Minibinder variants against an SIS domain-containing protein

This site on an SIS domain-containing protein posed a problem of mixed chemistry: a mostly helical surface on which nonpolar and aromatic side chains lay among serines and acidic residues. A binder had to cover the former without stranding the latter away from water or a polar partner. All structures and binding effects described here were computed, and none was measured.

Target sequence: MERMEGLYQNTLAETQELLDPTQLDHATKLIANARQVDIYTGSHNLYPAGMFRDRLFSAGKSATCHDNIEPQVCTALASGPDHVAIAISYSGLAPNLKDILPILSSRHVPVIVIGTPHCARIHPGFAAYLTVSDHESMTHRITQFASHIAVQYVLDSLYSSYFAKDYARCSEFLEHSFPYARLPGLK

Starting minibinder, 66 residues: MSKREANTVYLEIAGLFSEIAEYARVGDPAGMRRRLPEAEALYDQAPDDMKPQIQEIINYVKKKLQ

The predicted pose of the binder on its target:
Amino acid sequence: MERMEGLYQNTLAETQELLDPTQLDHATKLIANARQVDIYTGSHNLYPAGMFRDRLFSAGKSATCHDNIEPQVCTALASGPDHVAIAISYSGLAPNLKDILPILSSRHVPVIVIGTPHCARIHPGFAAYLTVSDHESMTHRITQFASHIAVQYVLDSLYSSYFAKDYARCSEFLEHSFPYARLPGLK
Amino acid sequence: MSKREANTVYLEIAGLFSEIAEYARVGDPAGMRRRLPEAEALYDQAPDDMKPQIQEIINYVKKKLQ
Repeated sequence: MERMEGLYQNTLAETQELLDPTQLDHATKLIANARQVDIYTGSHNLYPAGMFRDRLFSAGKSATCHDNIEPQVCTALASGPDHVAIAISYSGLAPNLKDILPILSSRHVPVIVIGTPHCARIHPGFAAYLTVSDHESMTHRITQFASHIAVQYVLDSLYSSYFAKDYARCSEFLEHSFPYARLPGLK
Repeated sequence: MSKREANTVYLEIAGLFSEIAEYARVGDPAGMRRRLPEAEALYDQAPDDMKPQIQEIINYVKKKLQ
């Protein structure tokens, strides 16, 4: 328990230090201006990415997060400059991104990269970089606890920043959509 | 205060505003009234270029609570 708490605290503190406010603001503006947000990731990152997609949906922002490479490729091929892509890879070595990133570039889709400093170095030239802690090494990443919590923190920060940028619209949409999503007996 | 520290305060305020929106969604104005002063207490520490946006949200919430 104490080992896990310390791991989380260190990872979040390091991620907070690495997260550039200018990059976060730029990523927020890209989301606000986009017609649709397309999230590209795999493995453990699909869960925090799916939560982020669902949060955007609840605020009235169109978003996708497919869990398989074929739908991801189709999404990328159908995208354009009025979309924004979010590519999430802790190591920068995710196999699906090898195919996806060139497609996005060829279609002039602005891309927000979420990953470690190494990921940013091997994937230059994208619209924004949101950096996560690389506290856990590749040799110690049996469970990927640190990478998961760092990605979750960055996505939560991005959602909060986006929501605040368009607060009245997001808040009104959240309120007005609630009756249609309500289960019988919930009050 | 550094730019990063000010941005951290902004993100704390933004989180409080998201919580206020959830209280509005479920029809709990008492919850909204509890959280709004916490965001206001942090206002001066936020980045100067974000203060107009924060104030706009504060005004929106106050009007909604009238």

The binder's first helix ran from Arg4, beside target Glu17 and Pro21, to Arg25, against target Leu174 and Glu175. Its third helix set Ile57, Tyr60 and Val61 against target Tyr167. Each design was made from and compared with the baseline, the best design up to that point.

Design 1. With p.Leu11Gln/p.Ala14Arg, the binder was predicted to bind far less avidly. In the first helix, Leu11 had rested against target Leu24 and Ser157, and Ala14 against target Ser160. The variant could not be placed reliably on the target. Burying an amide or a long, charged side chain was probably costly, but neither mutation was tested alone. The starting design remained the baseline.

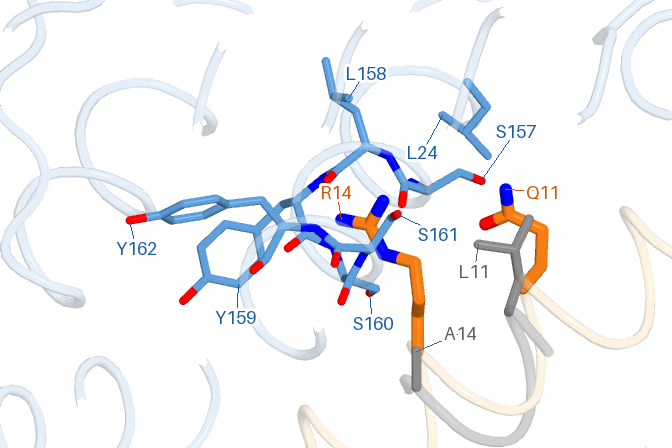
Binder p.Leu11Gln/p.Ala14Arg on the starting pose, with old side chains gray, new ones orange and target residues, including Leu24, Ser157 and Ser160, blue. These views use one predicted model apiece and draw its polar contacts as dashes; the discussion ignores those that don't recur across predictions.

Design 2. Following p.Asn7Phe, predicted binding was greatly enhanced. Asn7, early in the binder's first helix, had contacted target Pro21, whereas phenylalanine reached both Pro21 and Leu24. Proline and leucine offer hydrocarbon surfaces, which an aromatic ring probably covered better than a small polar amide could. This design became the baseline.

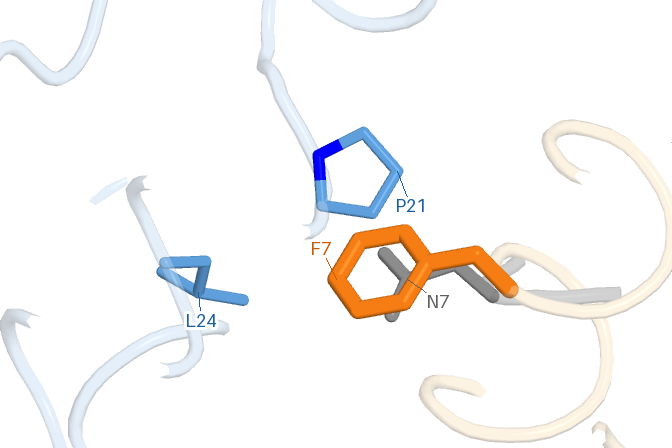
Binder p.Asn7Phe beside target Pro21 and Leu24.

Design 3. The computed result for p.Arg4Leu was weaker binding. Near the binder's amino terminus, Arg4 had hydrogen-bonded to the backbone of target Gln16, Glu17 and Leu19. Leucine still touched Glu17, but its side chain cannot donate hydrogen bonds. That loss apparently outweighed a new contact between binder Val26 and target Phe178, and the mutation was dropped.

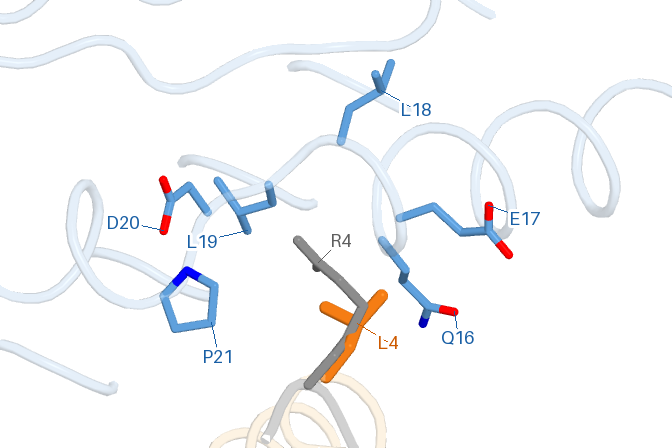
Binder p.Arg4Leu with the target stretch from Gln16 to Pro21.

Design 4. Carrying p.Ala24Tyr, the binder was impaired in modelled binding relative to the baseline. Late in the first helix, tyrosine lay against target Glu175 as alanine had, but the salt bridge from binder Lys64 to that glutamate disappeared. The bulky ring may have disturbed the charge pair while offering little in return. Ala24 was retained.

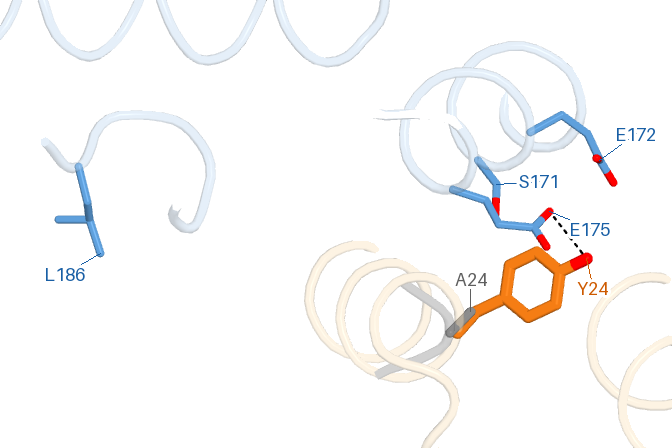
Binder p.Ala24Tyr near target Ser171, Glu172, Glu175 and Leu186.

Design 5. The p.Ser18Leu variant was predicted to engage the target about as strongly as the baseline did. Midway along the binder's first helix, Ser18 had only grazed target Tyr159, Ser160, Phe163 and Tyr167, while leucine settled against Tyr159 and Phe163. The contacts did not explain why this added nonpolar packing brought no benefit. Ser18 stayed.

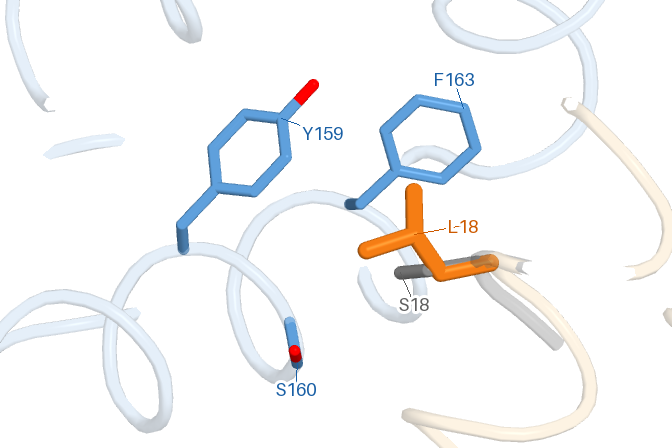
Binder p.Ser18Leu with target Tyr159, Ser160 and Phe163.

Design 6. With p.Ala24Glu/p.Gly27Thr, much less avid binding was expected. Binder Ala24 had lain against target Glu175, and Gly27, in the following loop, had brushed target Leu186. No dependable bound arrangement emerged for the variant. Repulsion between the glutamates was one plausible cause, and another was that threonine could not adopt a loop shape open to glycine. Both mutations were discarded.

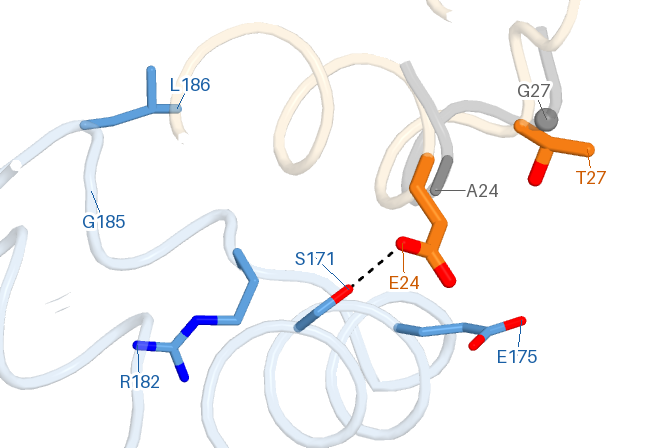
Binder p.Ala24Glu/p.Gly27Thr near target Ser171, Glu175, Arg182 and Leu186.

Design 7. For p.Gln53Trp, computed binding was essentially unaltered. In the binder's third helix, Gln53 had skimmed target Ala164 and Lys165, while tryptophan pressed against Ala164 and hydrogen-bonded to its backbone. Binder Tyr10 gained a hydrogen bond to target Ser161 and packing with Ser161 and Lys165, but binder Leu11 lost target Ser157. Gains and losses may have cancelled, and the baseline stood.

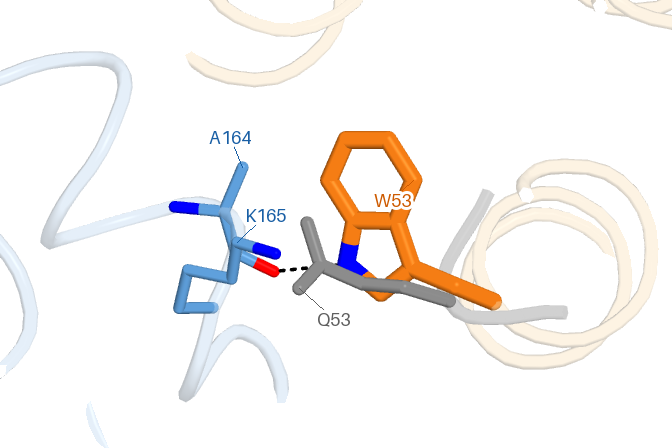
Binder p.Gln53Trp beside target Ala164 and Lys165.

Design 8. Carrying p.Tyr23Leu/p.Ala24Gly, the binder was about unchanged in predicted binding. Neither tyrosine nor leucine at first-helix position 23 made lasting contact with the target. Glycine kept only a trace of alanine's contact with target Glu175, and binder Arg25 also stopped leaning on that residue. This suggested that packing against the glutamate contributed little. Neither mutation was carried forward.

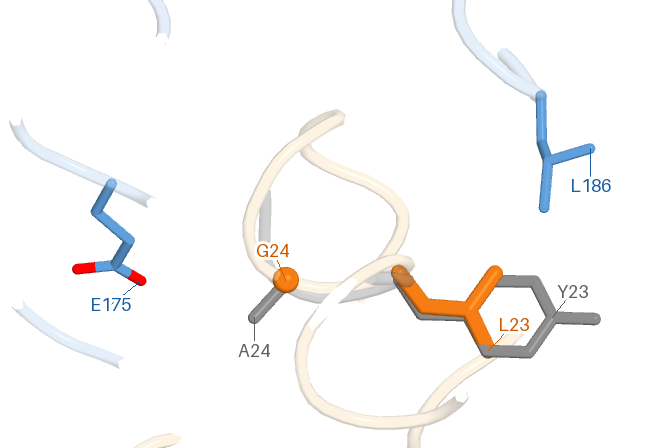
Binder p.Tyr23Leu/p.Ala24Gly with target Glu175 and Leu186.

Design 9. In the model, the p.Ala14Leu variant engaged the target more strongly than the baseline did. Alanine had met only target Ser160, whereas leucine spanned Ser160 and Ser161. Hydrogen bonds appeared from binder Ser18 to target Ser160 and from binder Gln53 to the backbone of target Ala164, although binder Leu11 lost target Ser157. The larger nonpolar side chain probably filled spare room against the target helix. Leu14 joined Phe7 in the baseline.

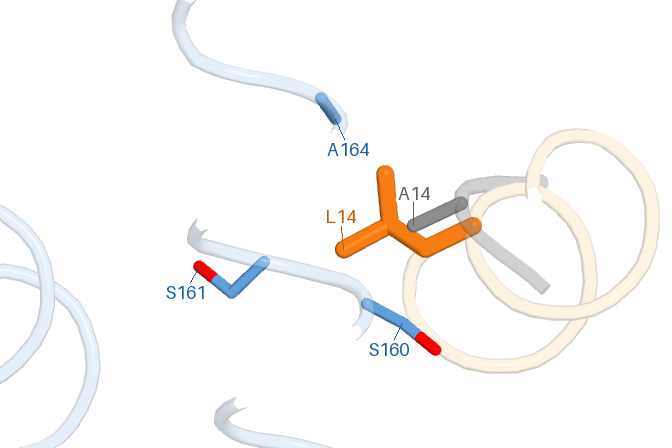
Binder p.Ala14Leu beside target Ser160, Ser161 and Ala164.

Design 10. With p.Ala24Asn, the binder was expected to bind much as before. Alanine's packing against target Glu175 gave way to a hydrogen bond from the new amide. Such a bond replaces those that both partners could make with water, which may explain the even trade. The baseline kept alanine.

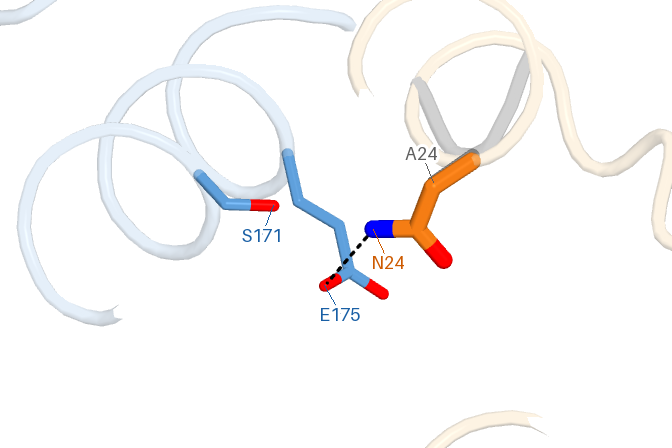
Binder p.Ala24Asn near target Ser171 and Glu175.

Design 11. Following p.Phe17Val, modelled binding was sharply reduced. In the middle of the binder's first helix, Phe17 had lain against target Tyr167 and hydrogen-bonded to it through its own backbone. The variant yielded no trustworthy complex. Short, branched valine probably could not replace the ring's packing, and it is also less favorable in a helix. Phe17 was retained.

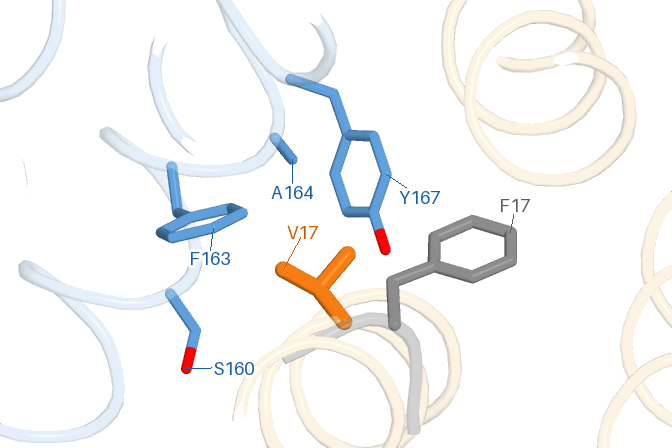
Binder p.Phe17Val with target Ser160, Phe163, Ala164 and Tyr167.

Design 12. Computation for p.Leu14Ile/p.Ala21Ser gave roughly unaltered binding. Isoleucine kept leucine's contacts with target Ser160 and Ser161 and added Ala164. Farther along the first helix, serine preserved alanine's contact with target Phe163 and its backbone hydrogen bond to target Tyr167, but no longer packed against that tyrosine. Binder Tyr60 gained target Ser171. These conservative changes seemed tolerated together, but were not kept.

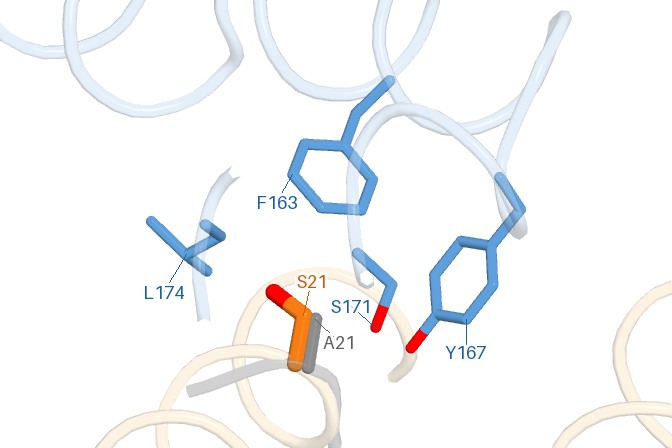
Binder p.Ala21Ser near target Phe163, Tyr167, Ser171 and Leu174.

Design 13. Carrying p.Arg4Gln/p.Met50Arg, the binder was improved in predicted binding over the baseline. Glutamine maintained hydrogen bonds to the backbone of target Gln16 and Leu19, and still touched Glu17 without bonding to it. In the third helix, Met50 had lacked a consistent target partner, whereas arginine formed a salt bridge with target Asp25. Binder Thr8, Leu11 and Leu14 gained target Gln16, Ser157 and Ala164, respectively, while binder Phe7 lost a contact with target Leu19. The new charge pair plausibly helped, though neither mutation was isolated. Both entered the baseline.

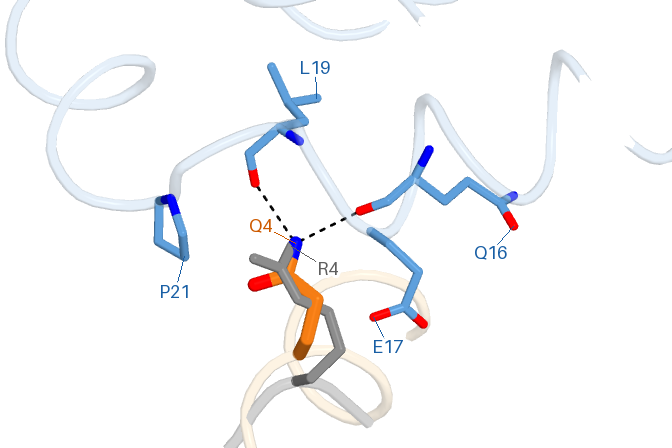
Binder p.Arg4Gln with target Gln16, Glu17, Leu19 and Pro21.

Design 14. The p.Phe7Trp/p.Tyr60Leu variant was computed to engage the target less strongly than the baseline did. Tryptophan still covered target Pro21 and Leu24 and added a hydrogen bond to the Leu19 backbone, but binder Gln4 lost its own bond there. Binder Leu11 and Leu14 also lost target Ser157 and Ala164, respectively. In the third helix, Leu60 met target Tyr167 and Ala168 as tyrosine had. The larger indole may have shifted the first helix, or leucine may have covered less surface. Both were dropped.

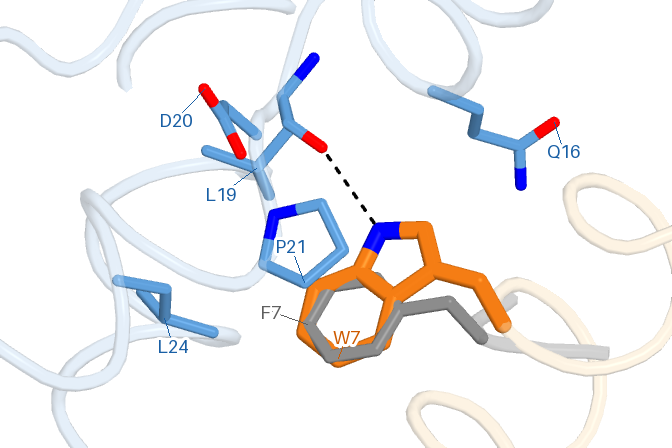
Binder p.Phe7Trp beside target Gln16, Leu19, Pro21 and Leu24.

Design 15. With p.Phe7Asp/p.Gly15Leu, the binder was predicted to bind far less avidly. Aspartate touched target Pro21 but no longer Leu24, and leucine at first-helix position 15 gave up glycine's faint contact with target Ser160. Binder Gln4 lost its hydrogen bonds to the target backbone, and binder Leu11 lost target Ser157. Putting a charge on the nonpolar patch was a likely cause, though Leu15 could have contributed. The baseline stood.

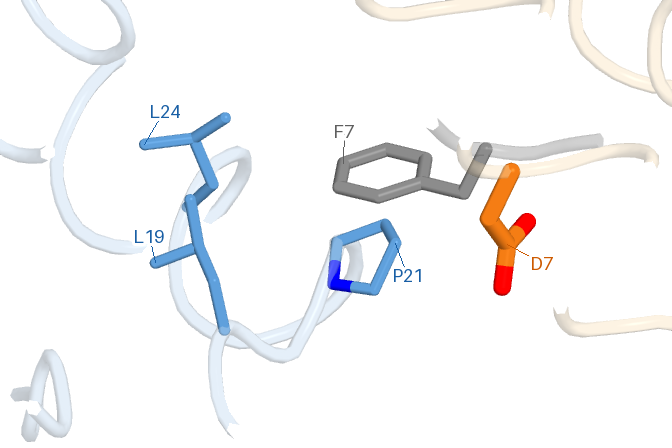
Binder p.Phe7Asp near target Leu19, Pro21 and Leu24.

The best overall was design 13, which carried p.Arg4Gln/p.Asn7Phe/p.Ala14Leu/p.Met50Arg. Its interface was modelled with confidence, and its predicted binding was far better than that of the start.

Final sequence: MSKQEAFTVYLEILGLFSEIAEYARVGDPAGMRRRLPEAEALYDQAPDDRKPQIQEIINYVKKKLQ

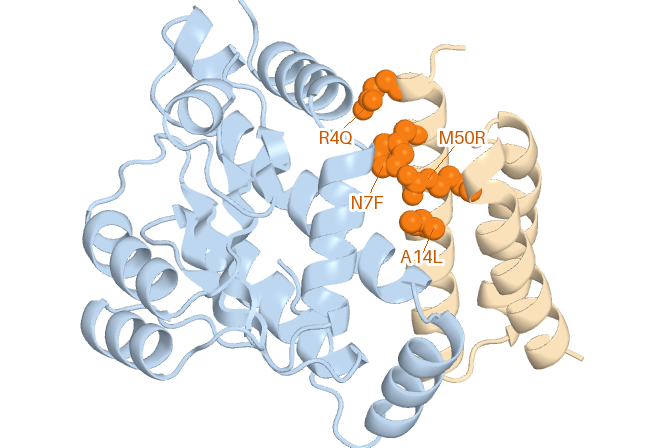
The whole final complex, with the target pale blue, the binder pale orange and side chains that differ from the start as orange spheres.

Against this target, the predictions favored a nonpolar stripe along the binder's first helix: phenylalanine at position 7 over target Pro21 and Leu24, leucine or perhaps isoleucine at 14 against target Ser160 and Ser161, and phenylalanine at 17 on target Tyr167. Binder Leu11 continued the stripe, while Ala21, Ile57, Tyr60 and Val61 gathered around the same target tyrosine. At the edges, the favored design had a hydrogen-bond donor at position 4 for the target backbone and positive charges at 50 and 64 for target Asp25 and Glu175.

Modelled binding tolerated small, neutral residues at binder position 24 and gained nothing from extra bulk at 18 or 53. The predictions argued against leucine at 4, valine at 17 and tyrosine at 24. On the evidence of paired mutations only, they also disfavored aspartate at 7, polar or charged side chains at 11 and 14, and an acid facing target Glu175.